Interviewer: This site on Drosophila Integrator complex subunit 15 (IntS15) sets hydrophobic helical side chains beside charges of both signs. How does a nanobody cover the greasy surface while satisfying its polar neighbours?

The target is: MSMSIDSNKLLLRKGDMKLDNYPTCAVEALTRLETLIASRNKQNMVMQIISEFIFLERTPKDGDVRKSQALPISQMNLFQEFQLIIALIEYFSRPGRDATRNAIFLSLFGSHLTPQRSKLLSRLISTAVSGSVAPLLSSAGTWMQQVGCKTPLSLEVAQNIVSDFISYSRKTPEQLKQLPMVGPHFAANFMVAVADLYLNEQRSPTLNPPPDALLDTITEWMMENPTLCQASQQPLVLPAGAIAMPFTTPLAGLLRWVVLAPLVSNRSAYSNLHLSLLRALQQLVSSGESTALPSQDLMQIVKSLQSYCARLAESKTDPQADAAYQKCMERFAQAVQIALSSNCITNQIQLLCLLESLPPHKLMKIVIEAHKK

The starting nanobody is: EVQLVESGGGLVQAGGSLRLFCAASGFTFSSNQMAWLRQAPGKRREWVALISEGGHTWYAKSVKDRFTISRDNAKNTVSLQMNSLKPEDTAIYFCAKDYIDYFKYLDSWGQGTQVTVSS

Computed backbone of the complex, before any changes:
Amino acid sequence: MSMSIDSNKLLLRKGDMKLDNYPTCAVEALTRLETLIASRNKQNMVMQIISEFIFLERTPKDGDVRKSQALPISQMNLFQEFQLIIALIEYFSRPGRDATRNAIFLSLFGSHLTPQRSKLLSRLISTAVSGSVAPLLSSAGTWMQQVGCKTPLSLEVAQNIVSDFISYSRKTPEQLKQLPMVGPHFAANFMVAVADLYLNEQRSPTLNPPPDALLDTITEWMMENPTLCQASQQPLVLPAGAIAMPFTTPLAGLLRWVVLAPLVSNRSAYSNLHLSLLRALQQLVSSGESTALPSQDLMQIVKSLQSYCARLAESKTDPQADAAYQKCMERFAQAVQIALSSNCITNQIQLLCLLESLPPHKLMKIVIEAHKK
Amino acid sequence: EVQLVESGGGLVQAGGSLRLFCAASGFTFSSNQMAWLRQAPGKRREWVALISEGGHTWYAKSVKDRFTISRDNAKNTVSLQMNSLKPEDTAIYFCAKDYIDYFKYLDSWGQGTQVTVSS
């Protein structure tokens, strides 16, 4: 046999590796990917190596004449999953270039995942939060930015974190409380995702508040880290060739929580979160950010208030006399005032027209009139 | 609410045997993997044994061939038979619902059961 060292040939011959060599073949594959990932003409090989040696997937050509358009089938047993998570934590904890780690992370967990890969992704990220693994959390933040924070996969990751650290815990763990310091990019993108899961009529027919411990955690994050919302979009952490996603911050989703909360809750934490959001808006104005609150997200808040007012009309209750509605509008008006004064809202004429459609509120009326002619 | 209650620990001489039990509730036991973990004083948490929902088993190198994990889906229990015990097996033993719990923060675990092996 010629000993010409061709990385493609070596990896193909490692296709004969036995299961008793796991996780060694996965670790070798990850190392090999570092040299291959930079070459655009080797993308099919990169995907084959990942499928065969890292995720132990079987191709659909195994003697079946009926060609399957289905995703590859995982052959991993429970212990191999455990071993893979250990290996990935060790790999992504190494010092090195962020761009290479991000490119490999996106190749492992990019765009179209098998159900097994998406479960492993959620488990890997949850493990990284538990271990405060900053380099991995940085790659997870870049991943979430690249695939979109509100996509089904990102929402599944966010739900898994809530399940692991809030629902299954009697006491919020220190590792979750420290997340903004350890992985601010991921923490901000997590807030975009988790804000979409609660008090959102597009996700649920009822306005379901976040769990108390989650609300308290997010409120503390915002109080202690006034620039955290700016961390959700980080162009310097994107790998070469990445496509910038639409600009997104957690501000609009969290504003929806605090504005709609009086309809379902009297917890004082929402007042603290509201003050923190107003400070974050003010900080963003000072830094020159101009697109923090898309009008589409604010119009969603208007639609929820319209729906509530329609129910008040059915019970013959005057919205101007309803204490919950008045509190929603006070919080909304305060945030809108800051955002309008600093041009932080897109399509503000459309938003102003929708705000006029709501039953009158004294402060909101002043805000609207100040910005109309 | 998930509850895992460990029992069966105690004091035993080196070379002896113990059987630990874990009673599980608050989840569909037969659809879940189960694990045994341990933590010795002043040492890091250590994975011990794993059993899948289908009954396949795996062991840490330090306990392989001495310990046997098993499950009883009718009683919602998992057990750990520990034979040929050594002083280095002295630890608090915890059962866990999932292998991922090896990585999770310690505050979420129960009391465990103490195993002490005297020389």
């Amino acid at each position: 046999m010629s000993m010409s060292i061709d990385s493609n040939k070596l990896l193909l011959r490692k296709g004969d590796m036995k299961l008793d060599n796991y996780p060694t073949c996965a670790v070798e594959a990850l190392t090999r990917l570092e040299t291959l990932i930079a070459s655009r003409n080797k993308q099919n090989m990169v995907m084959q190596i990942i499928s065969e040696f890292i995720f132990l997937e079987r191709t659909p050509k195994d003697g079946d004449v009926r060609k399957s358009q289905a995703l590859p089938i995982s052959q991993m047993n429970l212990f191999q999953e455990f071993q893979l998570i250990i290996a990935l934590i060790e790999y992504f904890s190494r010092p090195g270039r962020d761009a290479t780690r991000n490119a490999i992370f996106l190749s492992l967990f990019g765009s179209h995942l098998t159900p097994q890969r998406s479960k492993l992704l959620s488990r890997l990220i949850s493990t990284a939060v538990s271990g405060s693994v900053a380099p991995l959390l940085s790659s997870a933040g870049t991943w979430m930015q690249q695939v979109g924070c509100k996509t089904p996969l990102s929402l599944e990751v966010a739900q898994n974190i809530v399940s692991d650290f809030i629902s299954y815990s009697r006491k919020t763990p220190e590792q979750l409380k420290q997340l903004p310091m350890v992985g601010p990019h991921f923490a901000a993108n997590f807030m975009v995702a988790v804000a979409d899961l609660y008090l959102n009529e597009q996700r649920s027919p009822t306005l379901n508040p976040p769990p108390d411990a989650l609300l308290d955690t997010i409120t503390e994050w915002m109080m202690e880290n006034p620039t955290l919302c700016q961390a959700s979009q980080q162009p310097l952490v994107l790998p070469a060739g990445a496509i910038a996603m639409p600009f997104t911050t957690p501000l609009a989703g969290l504003l929806r929580w605090v504005v709609l909360a009086p309809l379902v809750s009297n917890r004082s934490a929402y007042s603290n979160l509201h003050l923190s959001l107003l400070r974050a808006l003010q900080q963003l104005v000072s830094s020159g950010e101009s697109t923090a609150l898309p009008s589409q997200d604010l119009m969603q808040i208007v639609k929820s208030l319209q729906s509530y007012c329609a129910r008040l009309a059915e019970s013959k209750t005057d919205p101007q006399a309803d204490a919950a509605y008045q509190k929603c509008m006070e919080r909304f008006a305060q945030a809108v005032q800051i955002a309008l004064s600093s041009n932080c809202i897109t399509n503000q004429i459309q938003l102003l027209c929708l705000l006029e459609s709501l039953p009158p509120h004294k402060l909101m009326k002043i805000v609207i009139e100040a910005h109309k002619k | 609410e998930v509850q895992l209650v460990e029992s069966g620990g105690g004091l035993v001489q080196a070379g002896g045997s113990l059987r630990l039990f874990c009673a599980a509730s608050g989840f569909t036991f037969s659809s879940n993997q189960m694990a045994w973990l341990r933590q010795a004083p002043g040492k890091r948490r250590e994975w011990v044994a794993l059993i899948s929902e289908g009954g396949h088993t795996w062991y840490a190198k330090s306990v392989k061939d001495r310990f046997t994990i098993s499950r009883d889906n009718a009683k919602n229990t998992v057990s750990l038979q520990m034979n040929s015990l050594k002083p280095e097996d002295t630890a608090i033993y915890f059962c866990a619902k999932d292998y991922i719990d090896y990585f999770k923060y310690l505050d979420s675990w129960g009391q465990g059961t103490q195993v002490t092996v005297s020389s």

Designer: We can compare mutants, each built on the running best. Structures and binding effects alike are a prediction model's presumably reasonable guesses, not measurements. Numbering is sequential along each chain and follows no antibody scheme.

Interviewer: What do Y99L and Y105N do in the binder's CDR3?

Designer: Predicted binding is far weaker, so the start stays. Y99 lies against target L78, E81, F82 and R123 and hydrogen-bonds to E81, while Y105 meets target Q175. The mutant has no reliable pose. Leucine cannot supply that hydrogen bond, a plausible cost, though either mutation could be responsible.

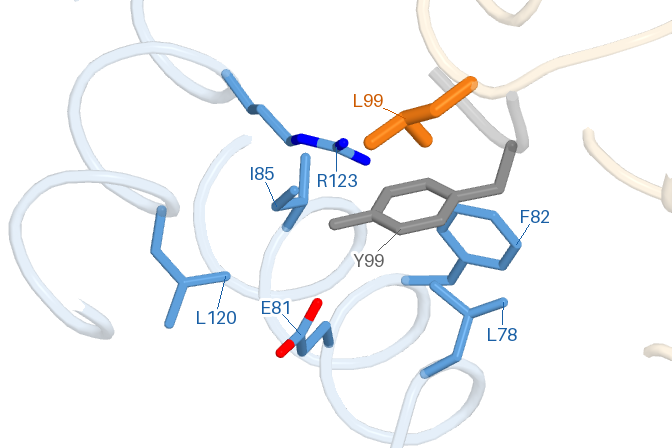
Y99L near target L78, E81, F82 and R123, with the old side chain gray, the new orange and target residues blue. These views use one predicted model apiece and draw its polar contacts as dashes; the text goes by what most predictions agree on, which may be fewer bonds.

Interviewer: How about Y102L and K104S in the same loop?

Designer: The calculation strongly disfavors them, and neither is kept. Y102 rests on target F82, and K104 forms a salt bridge with target D164. Removing both a ring and a charge may explain why the mutant cannot be placed confidently.

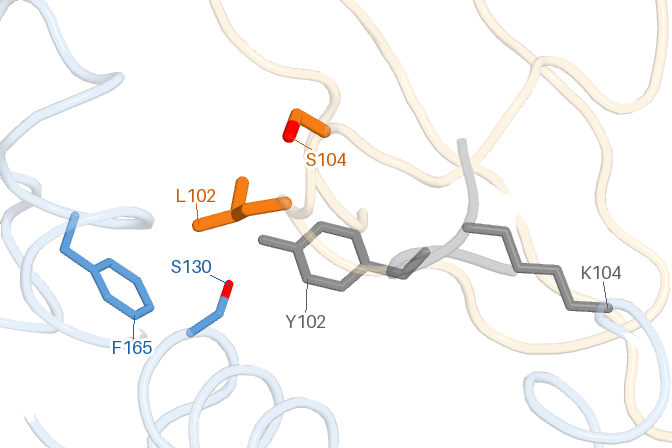
Y102L and K104S near target S130 and F165, with the old binder laid onto the new pose.

Interviewer: And W58V in CDR2 with D98E in CDR3?

Designer: That scores far below the start and is dropped. W58 covers target N77, L78 and F79, while D98 pairs with target R123. Valine offers less surface and glutamate moves the charge outward, but without a trustworthy pose these are only possible causes.

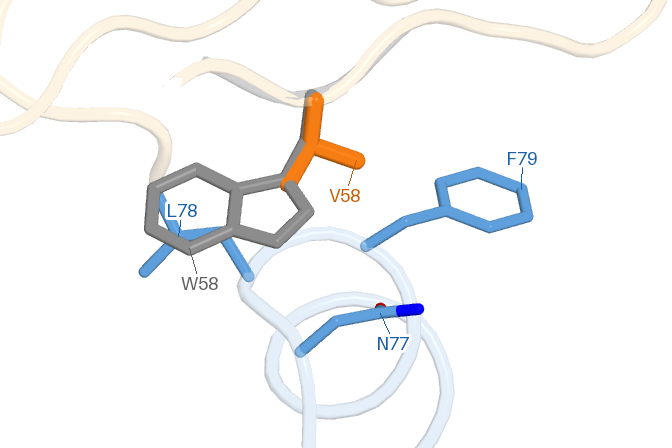
W58V near target N77, L78 and F79, with the old binder overlaid on the new pose.

Interviewer: What about W58Y with I100M in CDR3?

Designer: Predicted binding is stronger, making this the running best. Y58 keeps tryptophan's partners, and M100 lies against target R123 as isoleucine does. Binder L50 loses its contact with target L78, so the contacts don't explain the gain. Flexible methionine or the smaller ring may simply fit more comfortably.

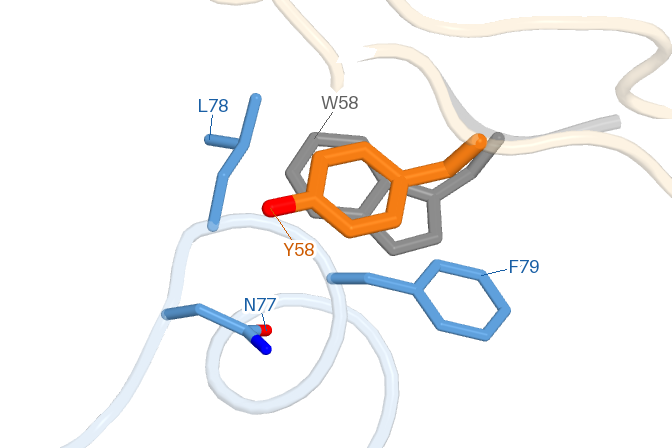
W58Y beside target N77, L78 and F79.

Interviewer: Suppose Y58W comes with M100E?

Designer: The pair is predicted to impair binding greatly, so Y58 and M100 stay. No dependable pose emerges. Since the start accommodates W58, suspicion falls on glutamate. Although target R123 is positive, binder D98 already pairs with it, and position 100 may serve better as nonpolar cover for the arginine's hydrocarbon stem.

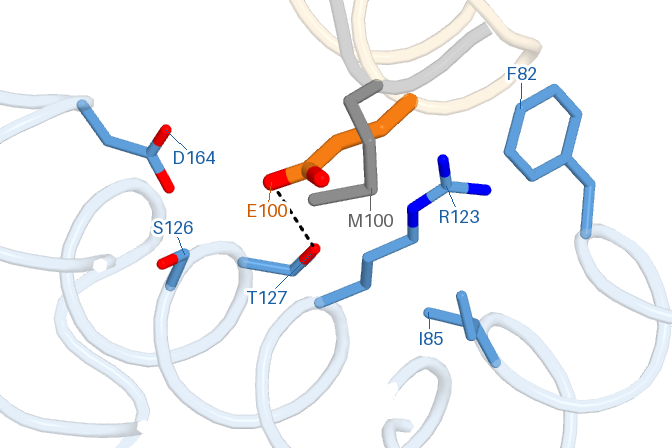
M100E near target F82, I85, R123 and D164.

Interviewer: What happens with Q33V in CDR1 and Y58Q?

Designer: The mutant scores far below the running best and is set aside. The binder docks differently. V33 reaches target F79 and F82 as well as L78, glutamine's partner, but position 58 leaves target N77, L78 and F79 to touch P23 and hydrogen-bond to Q83. The ring at 58 may help hold the original orientation.

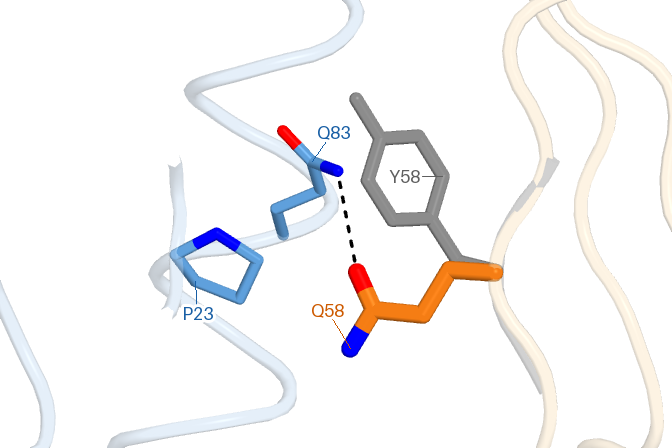
Y58Q near target P23 and Q83, with the old binder superimposed on the new pose.

Interviewer: And Q33A with Y105W?

Designer: The calculation favors this pair, and both carry forward. Alanine still touches target L78, while position 105 moves from target P173, its partner in the previous running best, to Q175. A methyl group may suit leucine better than a polar amide does, and tryptophan offers a broader face, but their contributions can't be separated.

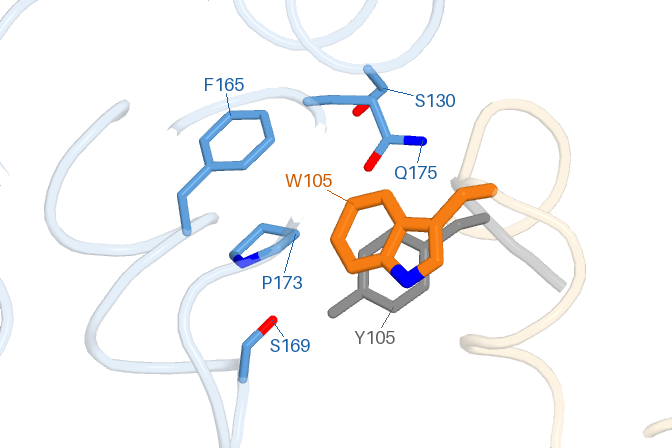
Y105W among target F165, P173 and Q175.

Interviewer: How does L50K in CDR2 fare with W105Y?

Designer: Predicted binding is much weaker, and the running best stands. L50 sits against target L78 and F79, where burying a lysine would probably be costly. W105Y also shrinks the ring beside target Q175. The mutant's placement is too uncertain to show its contacts.

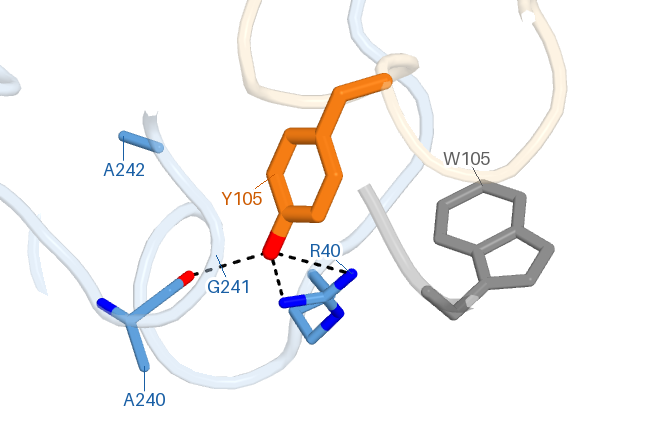
W105Y near target R40, A240, G241 and A242, with the old binder laid onto the new pose.

Interviewer: What if W105Y accompanies S52P in CDR2?

Designer: This scores far below the running best too, and is discarded. S52 only grazes target L78, yet the mutant finds no convincing pose. Proline might distort CDR2 by restricting its backbone. However, this mutant and the previous one both lose W105, so neither isolates its CDR2 mutation.

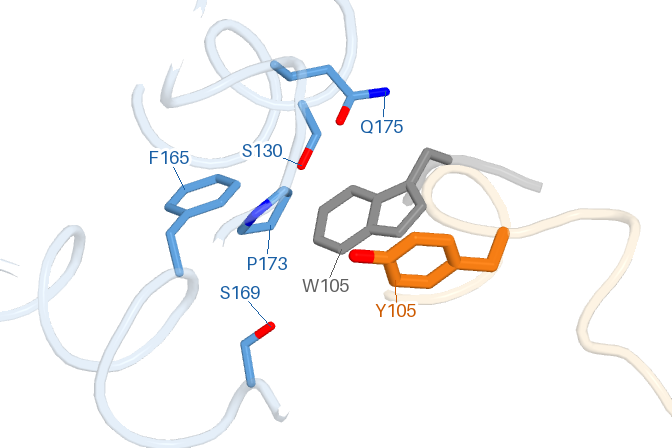
W105Y beside target F165, P173 and Q175.

Interviewer: What does D98E do alone?

Designer: It is predicted to impair binding severely, so aspartate stays. D98 makes a salt bridge with target R123, whereas the glutamate mutant has no reliable placement. The charge is unchanged, which suggests that side-chain length matters here.

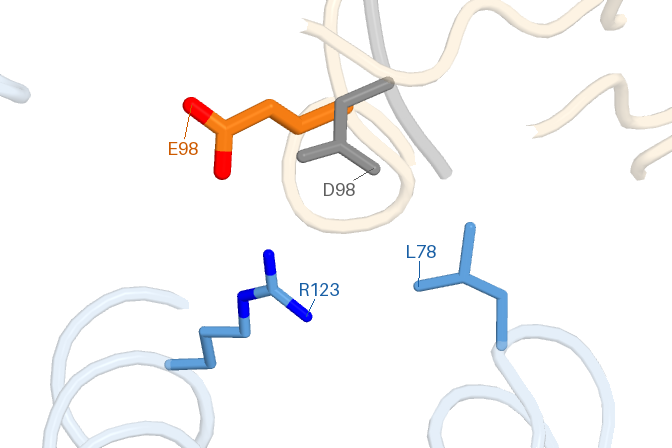
D98E beside target L78 and R123.

Interviewer: And K104R alone?

Designer: It scores above the running best and replaces it. In the preceding design, K104 only brushes target S130, D164 and Y168. Arginine forms a salt bridge with D164 and lies against Y168, which binder D101 now contacts too. Its longer reach and flat, charged tip plausibly let it engage an acid and a ring together.

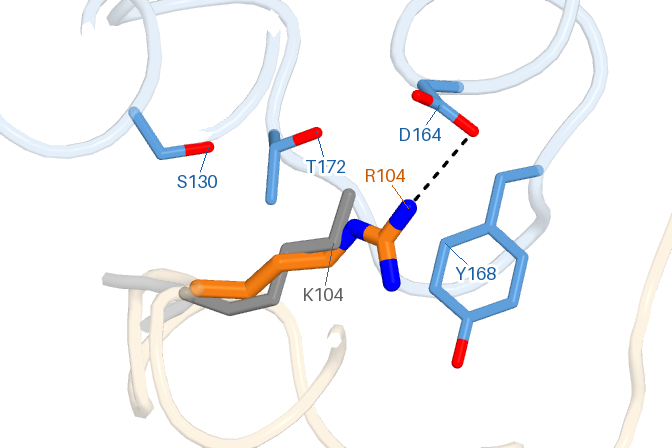
K104R among target S130, D164, Y168 and T172.

Interviewer: What about F103H and S108E, both in CDR3?

Designer: They are heavily disfavored by the calculation and left behind. F103 nestles among target F82, I85, I86 and T127, while S108 just skims target S169. The new pose is uncertain. Putting polar histidine in that largely hydrophobic patch seems the likelier problem, though the added charge could contribute.

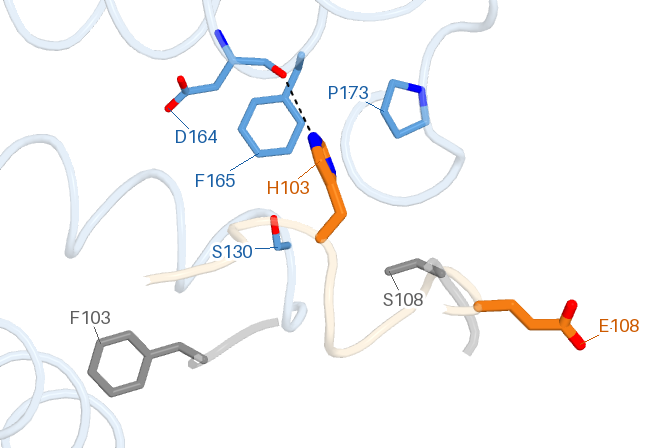
F103H and S108E near target S130, D164, F165 and P173, with the old binder overlaid on the new pose.

Interviewer: How does D98E fare with R104 present?

Designer: Predicted binding is again far weaker, and D98 remains. E98 keeps the bridge to target R123 and adds one to K119, but the binder shifts. Although other contacts form, binder V2, A33 and W47 lose target Y168, L78 and F82, respectively. An extra salt bridge apparently cannot repay the disturbed packing.

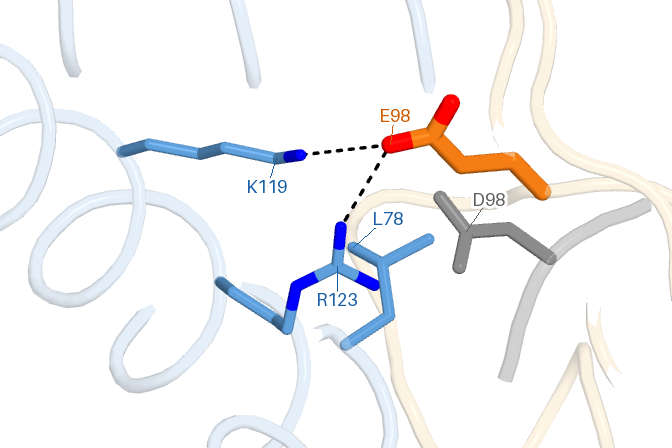
D98E near target L78, K119 and R123.

Interviewer: And A33I with W105T?

Designer: The mutant scores far below the running best. A33 and W105 sit against target L78 and Q175, respectively, but their replacements hardly reach them. The pose shifts, and binder Y58 loses target N77, among other changes. Branched isoleucine may fit poorly, or threonine may be too small to replace the ring.

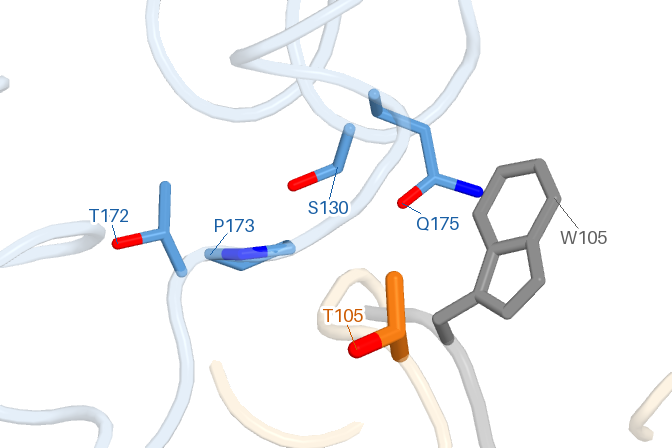
W105T near target S130, T172, P173 and Q175.

Interviewer: Which design comes out best overall?

Designer: The one carrying Q33A, W58Y, I100M, K104R and Y105W. It scores far above the start and has a confidently predicted interface.

Its sequence is: EVQLVESGGGLVQAGGSLRLFCAASGFTFSSNAMAWLRQAPGKRREWVALISEGGHTYYAKSVKDRFTISRDNAKNTVSLQMNSLKPEDTAIYFCAKDYMDYFRWLDSWGQGTQVTVSS

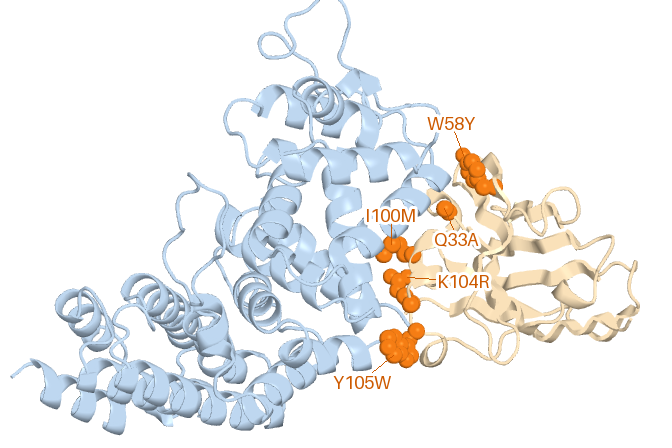
The final complex, with the target pale blue, the binder pale orange and side chains that differ from the start as orange spheres.

Interviewer: So what does this target want from a binder?

Designer: The predictions favor aromatic and nonpolar cover for target L78, F79, F82, I85 and I86. Binder Y99, Y102 and F103 supply it from CDR3, joined by framework W47, small A33, and L50 and Y58 in CDR2. For the polar neighbours, they favor well-matched geometry: Y99 hydrogen-bonding to target E81, short D98 and uncharged M100 against target R123, R104 engaging target D164 and Y168, and broad W105 beside target Q175.

The clearest thing they disfavor is lengthening D98 to glutamate. More tentatively, because these mutations come in pairs, they argue against removing the interface's aromatic rings, making position 103 polar, charging 50 or 100, putting proline at 52, or placing valine or isoleucine at 33.